# Designing a minibinder for a DUF4325 domain-containing protein from Pseudomonadota

Target sequence: MKTKVFSPEGTDLASRRTAAQLRNQVTTVLQSGEKVAFDLSNVVSISESYADELFGVLALEHGITEFVESISIRSASPVVLRRIAESIKERLDHEKLQETIQTLVTAKHVQQSQALRNALK

Starting binder: PSWKQQLLQIIIELVLKEIIRLLRREIRKEFPGFSNMQVLDVAKELGSITLAIVVQEQFSPPSAKKMRKEMLEYGQKKLEEMIAELAKKVKDQ

Predicted starting complex, target first:
Amino acid sequence: MKTKVFSPEGTDLASRRTAAQLRNQVTTVLQSGEKVAFDLSNVVSISESYADELFGVLALEHGITEFVESISIRSASPVVLRRIAESIKERLDHEKLQETIQTLVTAKHVQQSQALRNALK
Amino acid sequence: PSWKQQLLQIIIELVLKEIIRLLRREIRKEFPGFSNMQVLDVAKELGSITLAIVVQEQFSPPSAKKMRKEMLEYGQKKLEEMIAELAKKVKDQ
Repeated sequence: MKTKVFSPEGTDLASRRTAAQLRNQVTTVLQSGEKVAFDLSNVVSISESYADELFGVLALEHGITEFVESISIRSASPVVLRRIAESIKERLDHEKLQETIQTLVTAKHVQQSQALRNALK
Repeated sequence: PSWKQQLLQIIIELVLKEIIRLLRREIRKEFPGFSNMQVLDVAKELGSITLAIVVQEQFSPPSAKKMRKEMLEYGQKKLEEMIAELAKKVKDQ
């Protein structure tokens, strides 16, 4: 098992374009069956757009389980790790979540219980 | 705790907050006669069930579809019980 280590340049990661270029390299490595590690020891801050383009998109494409199995995050500060988590949360299947909630609340037994609905008027 | 545990814990916390917000919105649409407190009470009750479904689907192996149906049925039954209790209170007053 081989792990390719990426050390993003700079202390303040902000450029969506730079994040996308790095993600393309990471994707190539993952497609070859190798694992990836990000060394974030020099990183002080990461913008919403950078975190989304790199980590958000990777988590969307692979799903959270494969993401945490094939990618490791080394030496991220608590602030940077929270930003990464936020970007991943924003890419979770919100349409599926909305669907689930609508199914729970608009159950067919509630629609068939018109008398109950009228009593609540 | 590992970077994985910290990351996943933060994600779950953020997802639960989103779940509660969405549930309150949907409950207001479907039950416009509910008070704000009734909406919140239902949202809290269904929120834990919804979170369990999300965790099952996003973090669990391929059997999640079976568990989804069972969890949805449990949540729907719980909502029905809460509506029946509310209807009884209105009728008794």

Nothing here is measured: every structure and every effect on binding is a model's prediction.

## Helices 1 and 3 of the binder

Design 1 mutates the binder with Leu7→Phe, Glu18→Pro, Phe59→Leu and Leu72→Asn. Leu7 rests on the target's Leu81, Ile84 and Ala85, Glu18 pairs with its Lys89, Phe59 meets its Ile64, and Leu72 its Thr103 and Leu104. If these mutations are introduced, the predicted verdict is severe impairment. No reliable complex emerges, though proline plausibly disrupts helix 1.

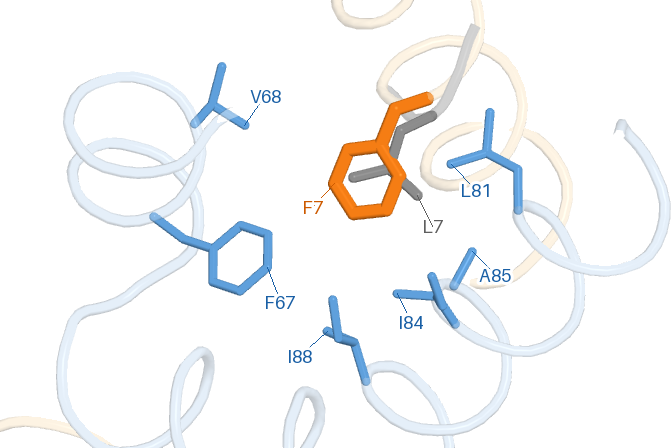
Leu7→Phe near target Leu81, Ile84 and Ala85, with the old side chain gray, the new one orange and target residues blue. Here and below, any dashes link polar atoms that lie close in one sampled model; some don't hold up in repeat predictions, and the text doesn't count them.

Design 2 makes Leu8→Lys, Glu30→Leu, Glu57→Tyr and Glu80→Asp. Leu8 and Glu57 graze target Ile64 and Lys96, respectively. Glu30 contacts target Val105 and Thr106 and pairs with Arg117, while Glu80 meets target His109. As a result of these mutations, much predicted affinity is lost. The placement is too uncertain to reveal why.

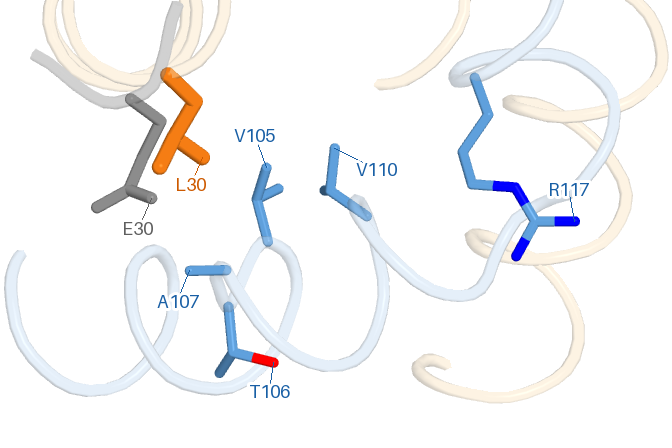
Glu30→Leu near target Val105, Thr106 and Arg117.

Design 3 combines Leu7→Glu, Val15→Ile, Glu30→Asp and Ala87→Leu. Leu7 and Glu30 start with the contacts above, while Val15 and Ala87 brush target Lys89 and Leu116. The variant is predicted to be strongly destabilizing for binding. It has no dependable pose, but a charge in Leu7's hydrophobic site is probably costly.

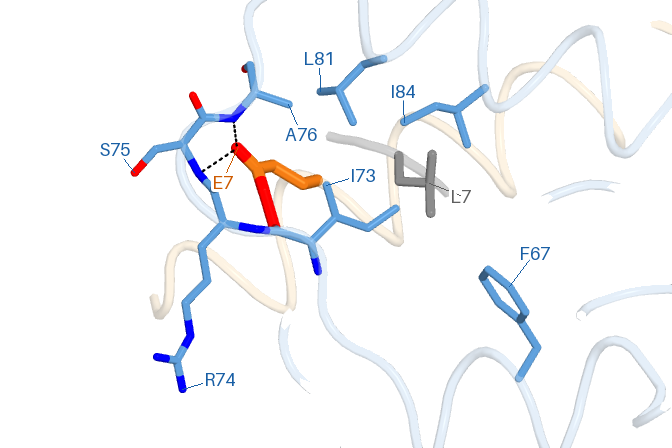
Leu7→Glu near target Phe67, Leu81 and Ile84.

Design 4 carries Gln6→Glu, Leu22→Ile, Gln76→Leu and Ala87→Arg. Gln6 touches target Leu81, Leu22 covers target Leu97 and Ile101, and Ala87 is peripheral. Gln76 hydrogen-bonds to the target's Thr103 backbone and touches its Leu104 and Ala107. This variant's modelled grip is looser than before. Glu6 and Ile22 keep their partners, but Leu76 and Arg87 hold none, and binder Arg68 loses its hydrogen bond to target Thr100. Loosening of helix 3 may explain the decline.

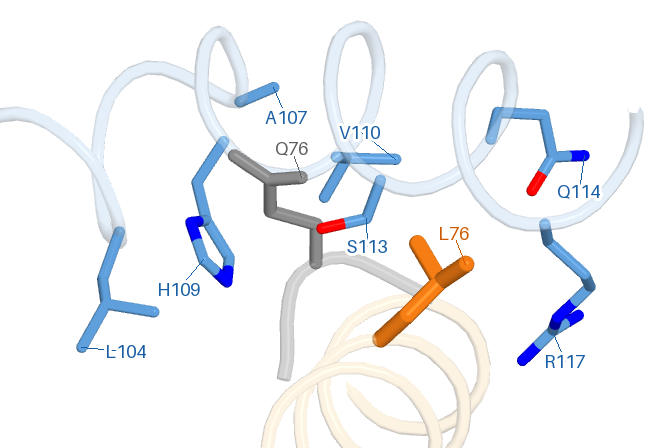
Gln76→Leu near target Leu104, Ala107 and His109.

## The two ends of the interface

Design 5 makes Lys4→Arg, Ile10→Gln, Ile11→Leu and Leu86→Met. Lys4 lies against target Val68, Ile10 against target Arg82 and Ala85, and Ile11 against target Ala85 and Ile88. Leu86 has no lasting partner. The bottom line is improved predicted binding, and all four mutations carry forward.

Arg4 adds a hydrogen bond to the target's Val68 backbone, Leu11 spans target Ile64, Ile88 and Lys89, and Met86 reaches target Leu116. Gln10 retains only target Arg82. Leucine branches farther from the backbone than isoleucine, which may help it bridge two target helices, but no single mutation can take the credit.

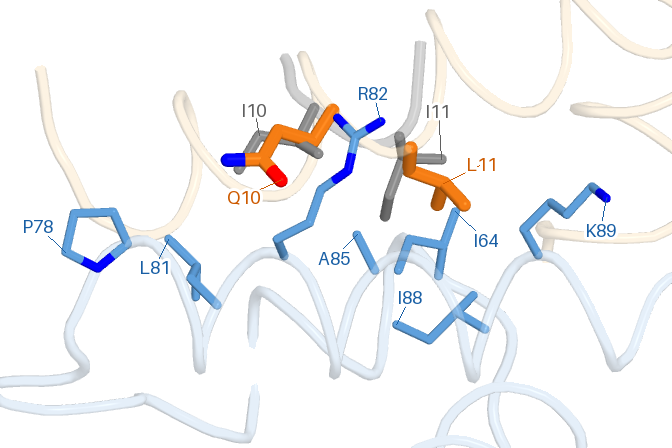
Ile11→Leu and Ile10→Gln near target Ile64, Arg82, Ala85, Ile88 and Lys89.

Design 6 tries Arg4→Tyr, Leu22→Met, Phe31→Val and Glu80→Arg. Arg4 bonds to target Val68 and Leu22 covers target Leu97 and Ile101. Phe31 meets target His109 and Ser113, and Glu80 shares that His109. If these mutations are introduced, the predicted verdict is impairment. Met22 adds target Gln98, but Tyr4 lacks the backbone hydrogen bond, and Val31 and Arg80 only skim the target. Both ends of the interface probably weaken.

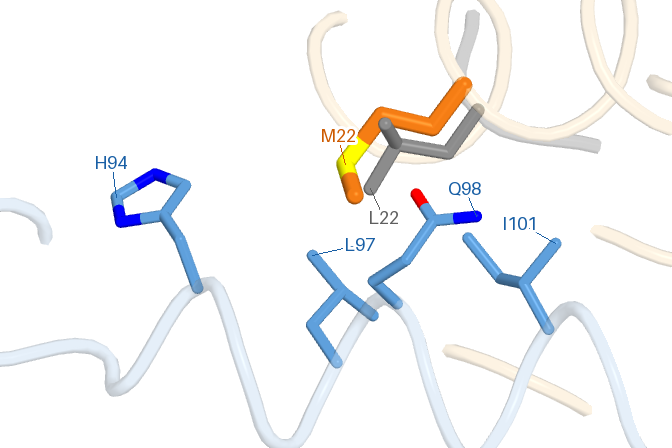
Leu22→Met near target Leu97, Gln98 and Ile101.

Design 7 makes Trp3→Thr, Gln10→Trp, Glu26→Ser and Pro61→His. Trp3 covers target Val68 and the strand residues Ile71, Ser72 and Ile73. Gln10 touches target Arg82, Glu26 bonds to target Gln98 and lies along Ile101 and Gln102, and Pro61 has no steady partner. As a result of these mutations, affinity is predicted to fall from the best design so far. Thr3 reaches only target Ile73 and Leu81, and Ser26 makes glancing contacts, while Trp10 and His61 add no partners. Shortening two broadly engaged side chains is the likely cost.

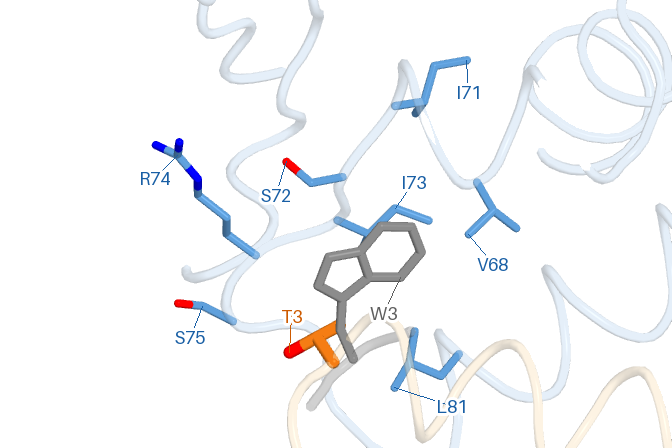
Trp3→Thr near target Val68, Ile71, Ser72 and Ile73.

Design 8 combines Phe34→Gly, Ile53→Thr and Glu80→Thr. These residues touch the target at Leu116 and Leu120, at Thr100, and at His109, respectively. The variant is predicted to be stabilizing for binding and becomes the best design so far, with all three mutations kept.

Gly34 and Thr80 have no stable contact, and Thr53 only grazes target Thr100. The gains lie elsewhere: binder Phe31 acquires target Lys108 and Gln112, and binder Glu45 forms a salt bridge with that Lys108. The trimmed binder may let this target helix settle differently.

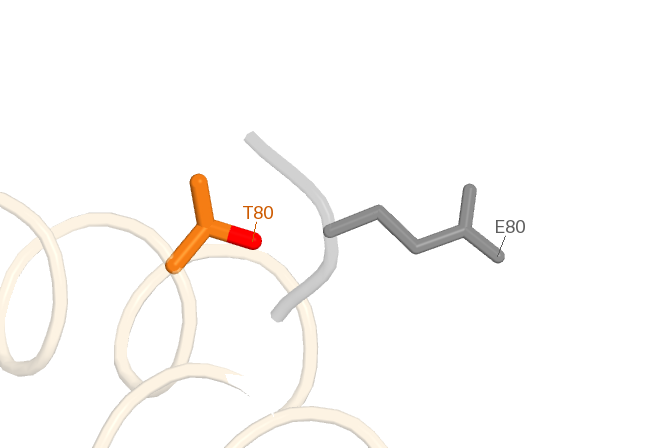
Glu80→Thr, with the old binder laid onto the new pose and no target residue close enough to draw.

## Helix 1 against target residues 81 to 97

Design 9 carries Arg4→Gln, Leu11→Arg, Leu14→Phe and Val42→Pro. Arg4 and Leu11 hold the contacts described in design 5. Leu14 rests on target Arg82, Ala85, Glu86 and Lys89, and Val42 brushes target Lys108. This variant's predicted grip is far looser than before, with no trustworthy pose. Charge at the largely hydrophobic position 11 and proline within helix 2 are both plausible causes.

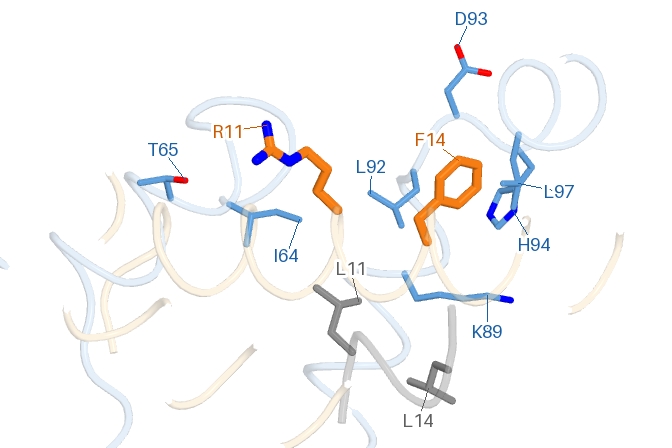
Leu11→Arg and Leu14→Phe near target Ile64, Lys89 and Leu92, with the variant laid onto the earlier design's pose.

Design 10 makes Gln10→Arg, Leu11→Gln, Val15→Ile and Leu22→Phe. Gln10 now hydrogen-bonds to target Arg82, and Leu11 spans target Ile64, Ile88 and Lys89. Val15 skims target Lys89 and Leu92, and Leu22 covers target Leu97, Gln98 and Ile101. The bottom line is much poorer predicted binding.

Arg10 sets a positive charge beside target Arg82, whose salt bridge with binder Glu13 disappears. Gln11 bonds to the target's Ala85 backbone but lets go of its Ile64. Ile15 settles on target Leu92, and Phe22 keeps the same partners. Repulsion and lost hydrophobic contact probably outweigh the gains.

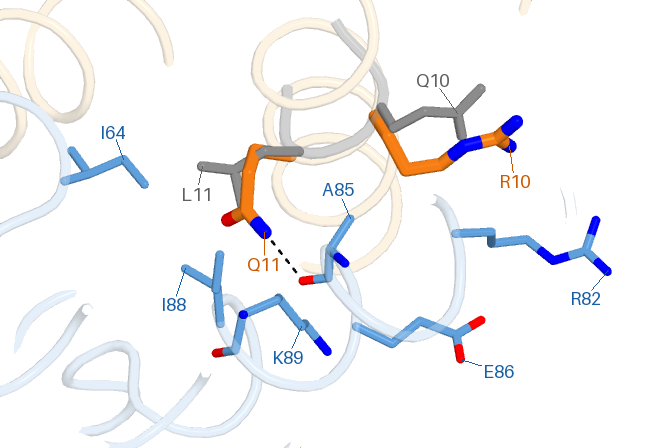
Leu11→Gln and Gln10→Arg near target Ile64, Arg82, Ala85 and Ile88.

Design 11 tries Gln10→Ile, Glu18→Leu, Thr80→Glu and Ala84→Glu. Gln10 bonds to target Arg82, Glu18 leans on target Lys89, and the other two have no steady partner. If these mutations are introduced, the predicted verdict is improvement. All four carry forward, returning positions 10 and 80 to their starting residues.

Ile10 covers target Leu81, Arg82 and Ala85, and Leu18 reaches target His94 and Leu97. Both new glutamates stay off the target. The longer hydrophobic face on helix 1 likely helps, despite the loss of binder Glu13's salt bridge to target Arg82.

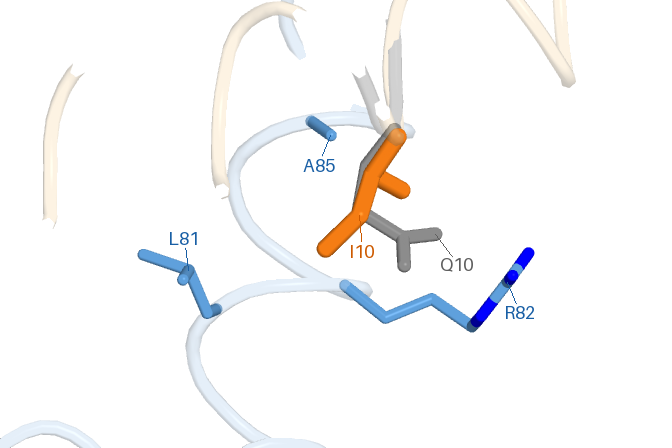
Gln10→Ile near target Leu81, Arg82 and Ala85.

Design 12 makes Leu11→Lys, Glu30→Ala, Glu45→Asp and Pro61→Leu. Leu11 still spans its three partners, and Glu30 touches target Val105 with a backbone hydrogen bond to His109. Glu45 pairs with target Lys108, and Pro61 brushes target Thr65. As a result of these mutations, predicted affinity drops sharply from the best design so far.

Lys11 trades its partners for a salt bridge with target Glu90. Ala30 keeps only faint contacts and Leu61 none that last, while Asp45 preserves its pairing. The new salt bridge seems a poor substitute for leucine's packing.

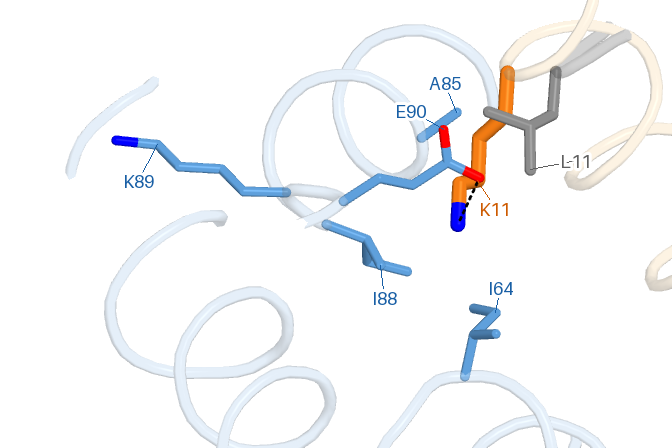
Leu11→Lys near target Ile64, Ile88, Lys89 and Glu90.

## The target's Leu97 to Gln112 face and the start of helix 1

Design 13 combines Leu22→Ile, Glu30→Val, Thr50→Val and Pro61→Lys. Leu22 and Thr50 share target Ile101, Leu22 also covers target Leu97, and Glu30 and Pro61 begin as in design 12. The variant is predicted to be roughly neutral for binding and is not kept. Ile22, Val30 and Val50 retain their partners, suggesting tolerance for compact hydrophobic residues. Lys61 gains a salt bridge with target Glu66, while binder Leu46 loses target Leu104.

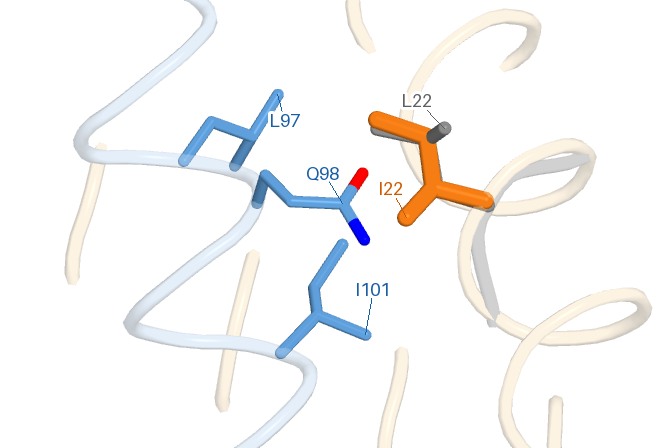
Leu22→Ile near target Leu97, Gln98 and Ile101.

Design 14 carries Arg4→Ile, Leu23→Met and Glu26→Met. Arg4 bonds to the target's Val68 backbone and Leu23 touches its Ile101. Glu26 bonds to target Gln98 and lies along Ile101, Gln102 and Val105. This variant's modelled grip is much looser than before. All three keep their packing, but both hydrogen bonds vanish and binder Leu11 leaves target Ile64. The start of helix 1 may be less well anchored.

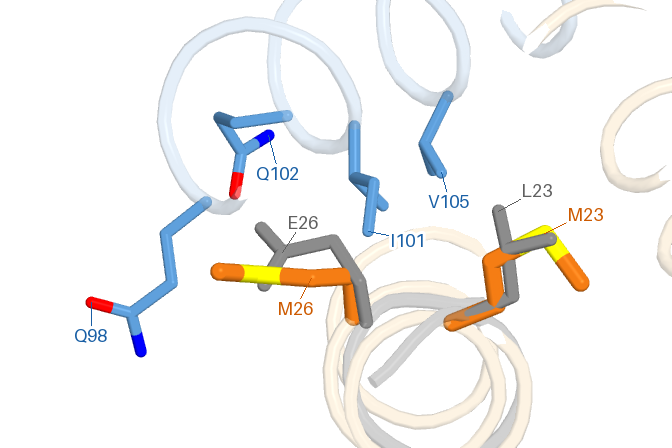
Glu26→Met and Leu23→Met near target Gln98, Ile101, Gln102 and Val105.

Design 15 makes Leu11→Ile, Leu14→Phe, Leu18→His and Glu30→Val. The leucines together cover target Ile64, Ala85, Glu86, Ile88, Lys89, His94 and Leu97, and Glu30 meets target Val105 and His109. The bottom line is far poorer predicted binding, with no credible pose. Design 13 tolerates Val30, so suspicion falls on the leucine replacements, particularly the bulky Phe14 shared with design 9.

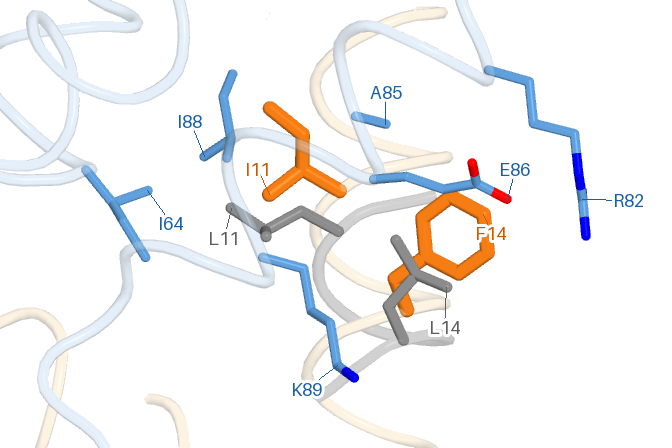
Leu14→Phe and Leu11→Ile near target Ile64, Ala85, Ile88 and Lys89.

Design 16 tries Glu26→Met, Phe31→His, Glu57→Gln and Gln58→Met. Glu26 bonds to target Gln98, and Phe31 covers target Lys108, His109 and Gln112. Glu57 pairs with target Lys96, and Gln58 touches target Ile64 and Leu92. If these mutations are introduced, the predicted verdict is essentially no change, and none is kept.

His31 hydrogen-bonds to target His109 and Gln112, and Met58 gains a backbone hydrogen bond with target Thr65. These may offset the polar links lost at positions 26 and 57. Met26 still lies along the target helix, and its tolerance here points to Ile4 or Met23 as design 14's problem.

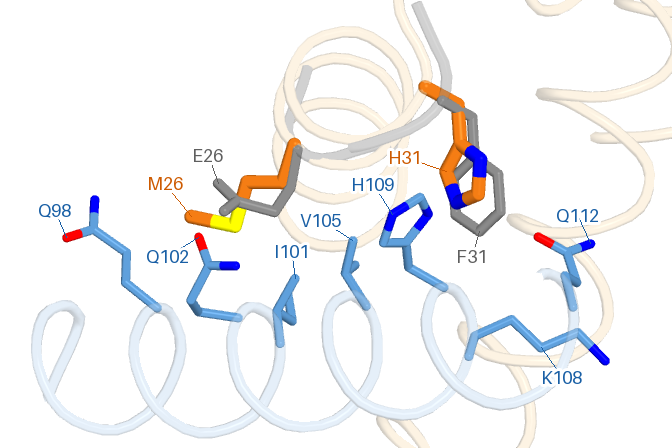
Glu26→Met and Phe31→His near target Gln98, Ile101, His109 and Gln112.

Design 17 makes Arg4→Ile, Leu7→Ile, Glu26→Lys and Gln58→Lys. Arg4 and Glu26 bond to target Val68 and Gln98, Leu7 rests on target Leu81, Ile84 and Ala85, and Gln58 touches target Ile64 and Leu92. As a result of these mutations, much predicted affinity is lost.

Ile7 keeps its partners, but Ile4 only grazes target Val68. Lys26 shifts to target Val105 and His109, and Lys58 to target Leu97. As in design 14, Ile4 coincides with binder Leu11 leaving target Ile64, which suggests that Arg4 helps seat the helix.

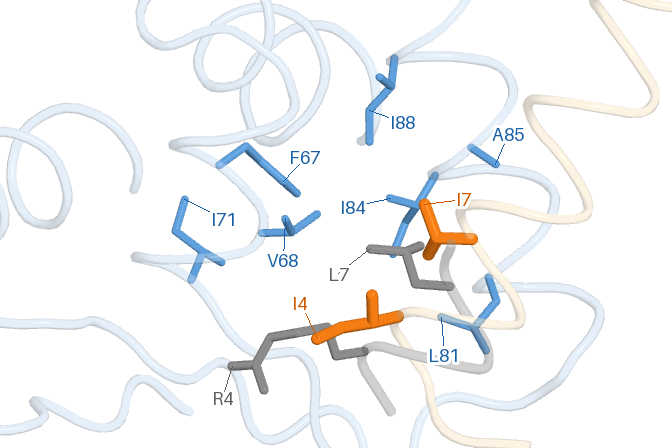
Leu7→Ile and Arg4→Ile near target Val68, Leu81, Ile84 and Ala85.

## The complete interface

Design 11 is the best overall, with a confidently modelled interface and far better predicted binding than the start. It differs from the start by Lys4→Arg, Ile11→Leu, Glu18→Leu, Phe34→Gly, Ile53→Thr, Ala84→Glu and Leu86→Met.

Final binder: PSWRQQLLQILIELVLKLIIRLLRREIRKEFPGGSNMQVLDVAKELGSITLATVVQEQFSPPSAKKMRKEMLEYGQKKLEEMIEEMAKKVKDQ

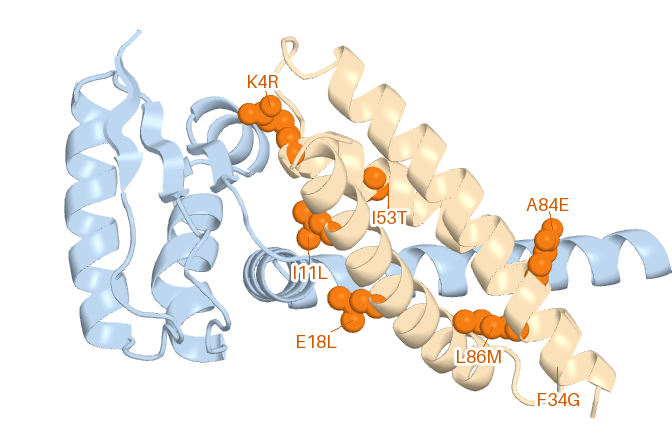
The final complex, with the target pale blue, the binder pale orange and side chains that differ from the start as orange spheres.

The predictions favor a long hydrophobic face on binder helix 1, though every mutation is judged in combination with others. Leu7, Ile10, Leu11 and Leu14 cover the target from Leu81 to Lys89, with Leu11 also reaching its Ile64. Binder Leu18, Ile19, Leu22 and Leu23 continue across target His94, Leu97 and Ile101.

At one end, the predictions favor a large aromatic at binder position 3 against the target strand, and arginine at 4 for the target's Val68 backbone. At the other, they favor a long side chain at 26 (glutamate or methionine), a ring at 31 (phenylalanine or histidine), and an acid at 45 facing target Lys108. Binder positions 34 and 80 need no direct contact.

They disfavor charged or polar residues at binder positions 7 and 11, phenylalanine at 7 or 14, positive charge at 10 beside target Arg82, replacement of Arg4, and proline within the helices.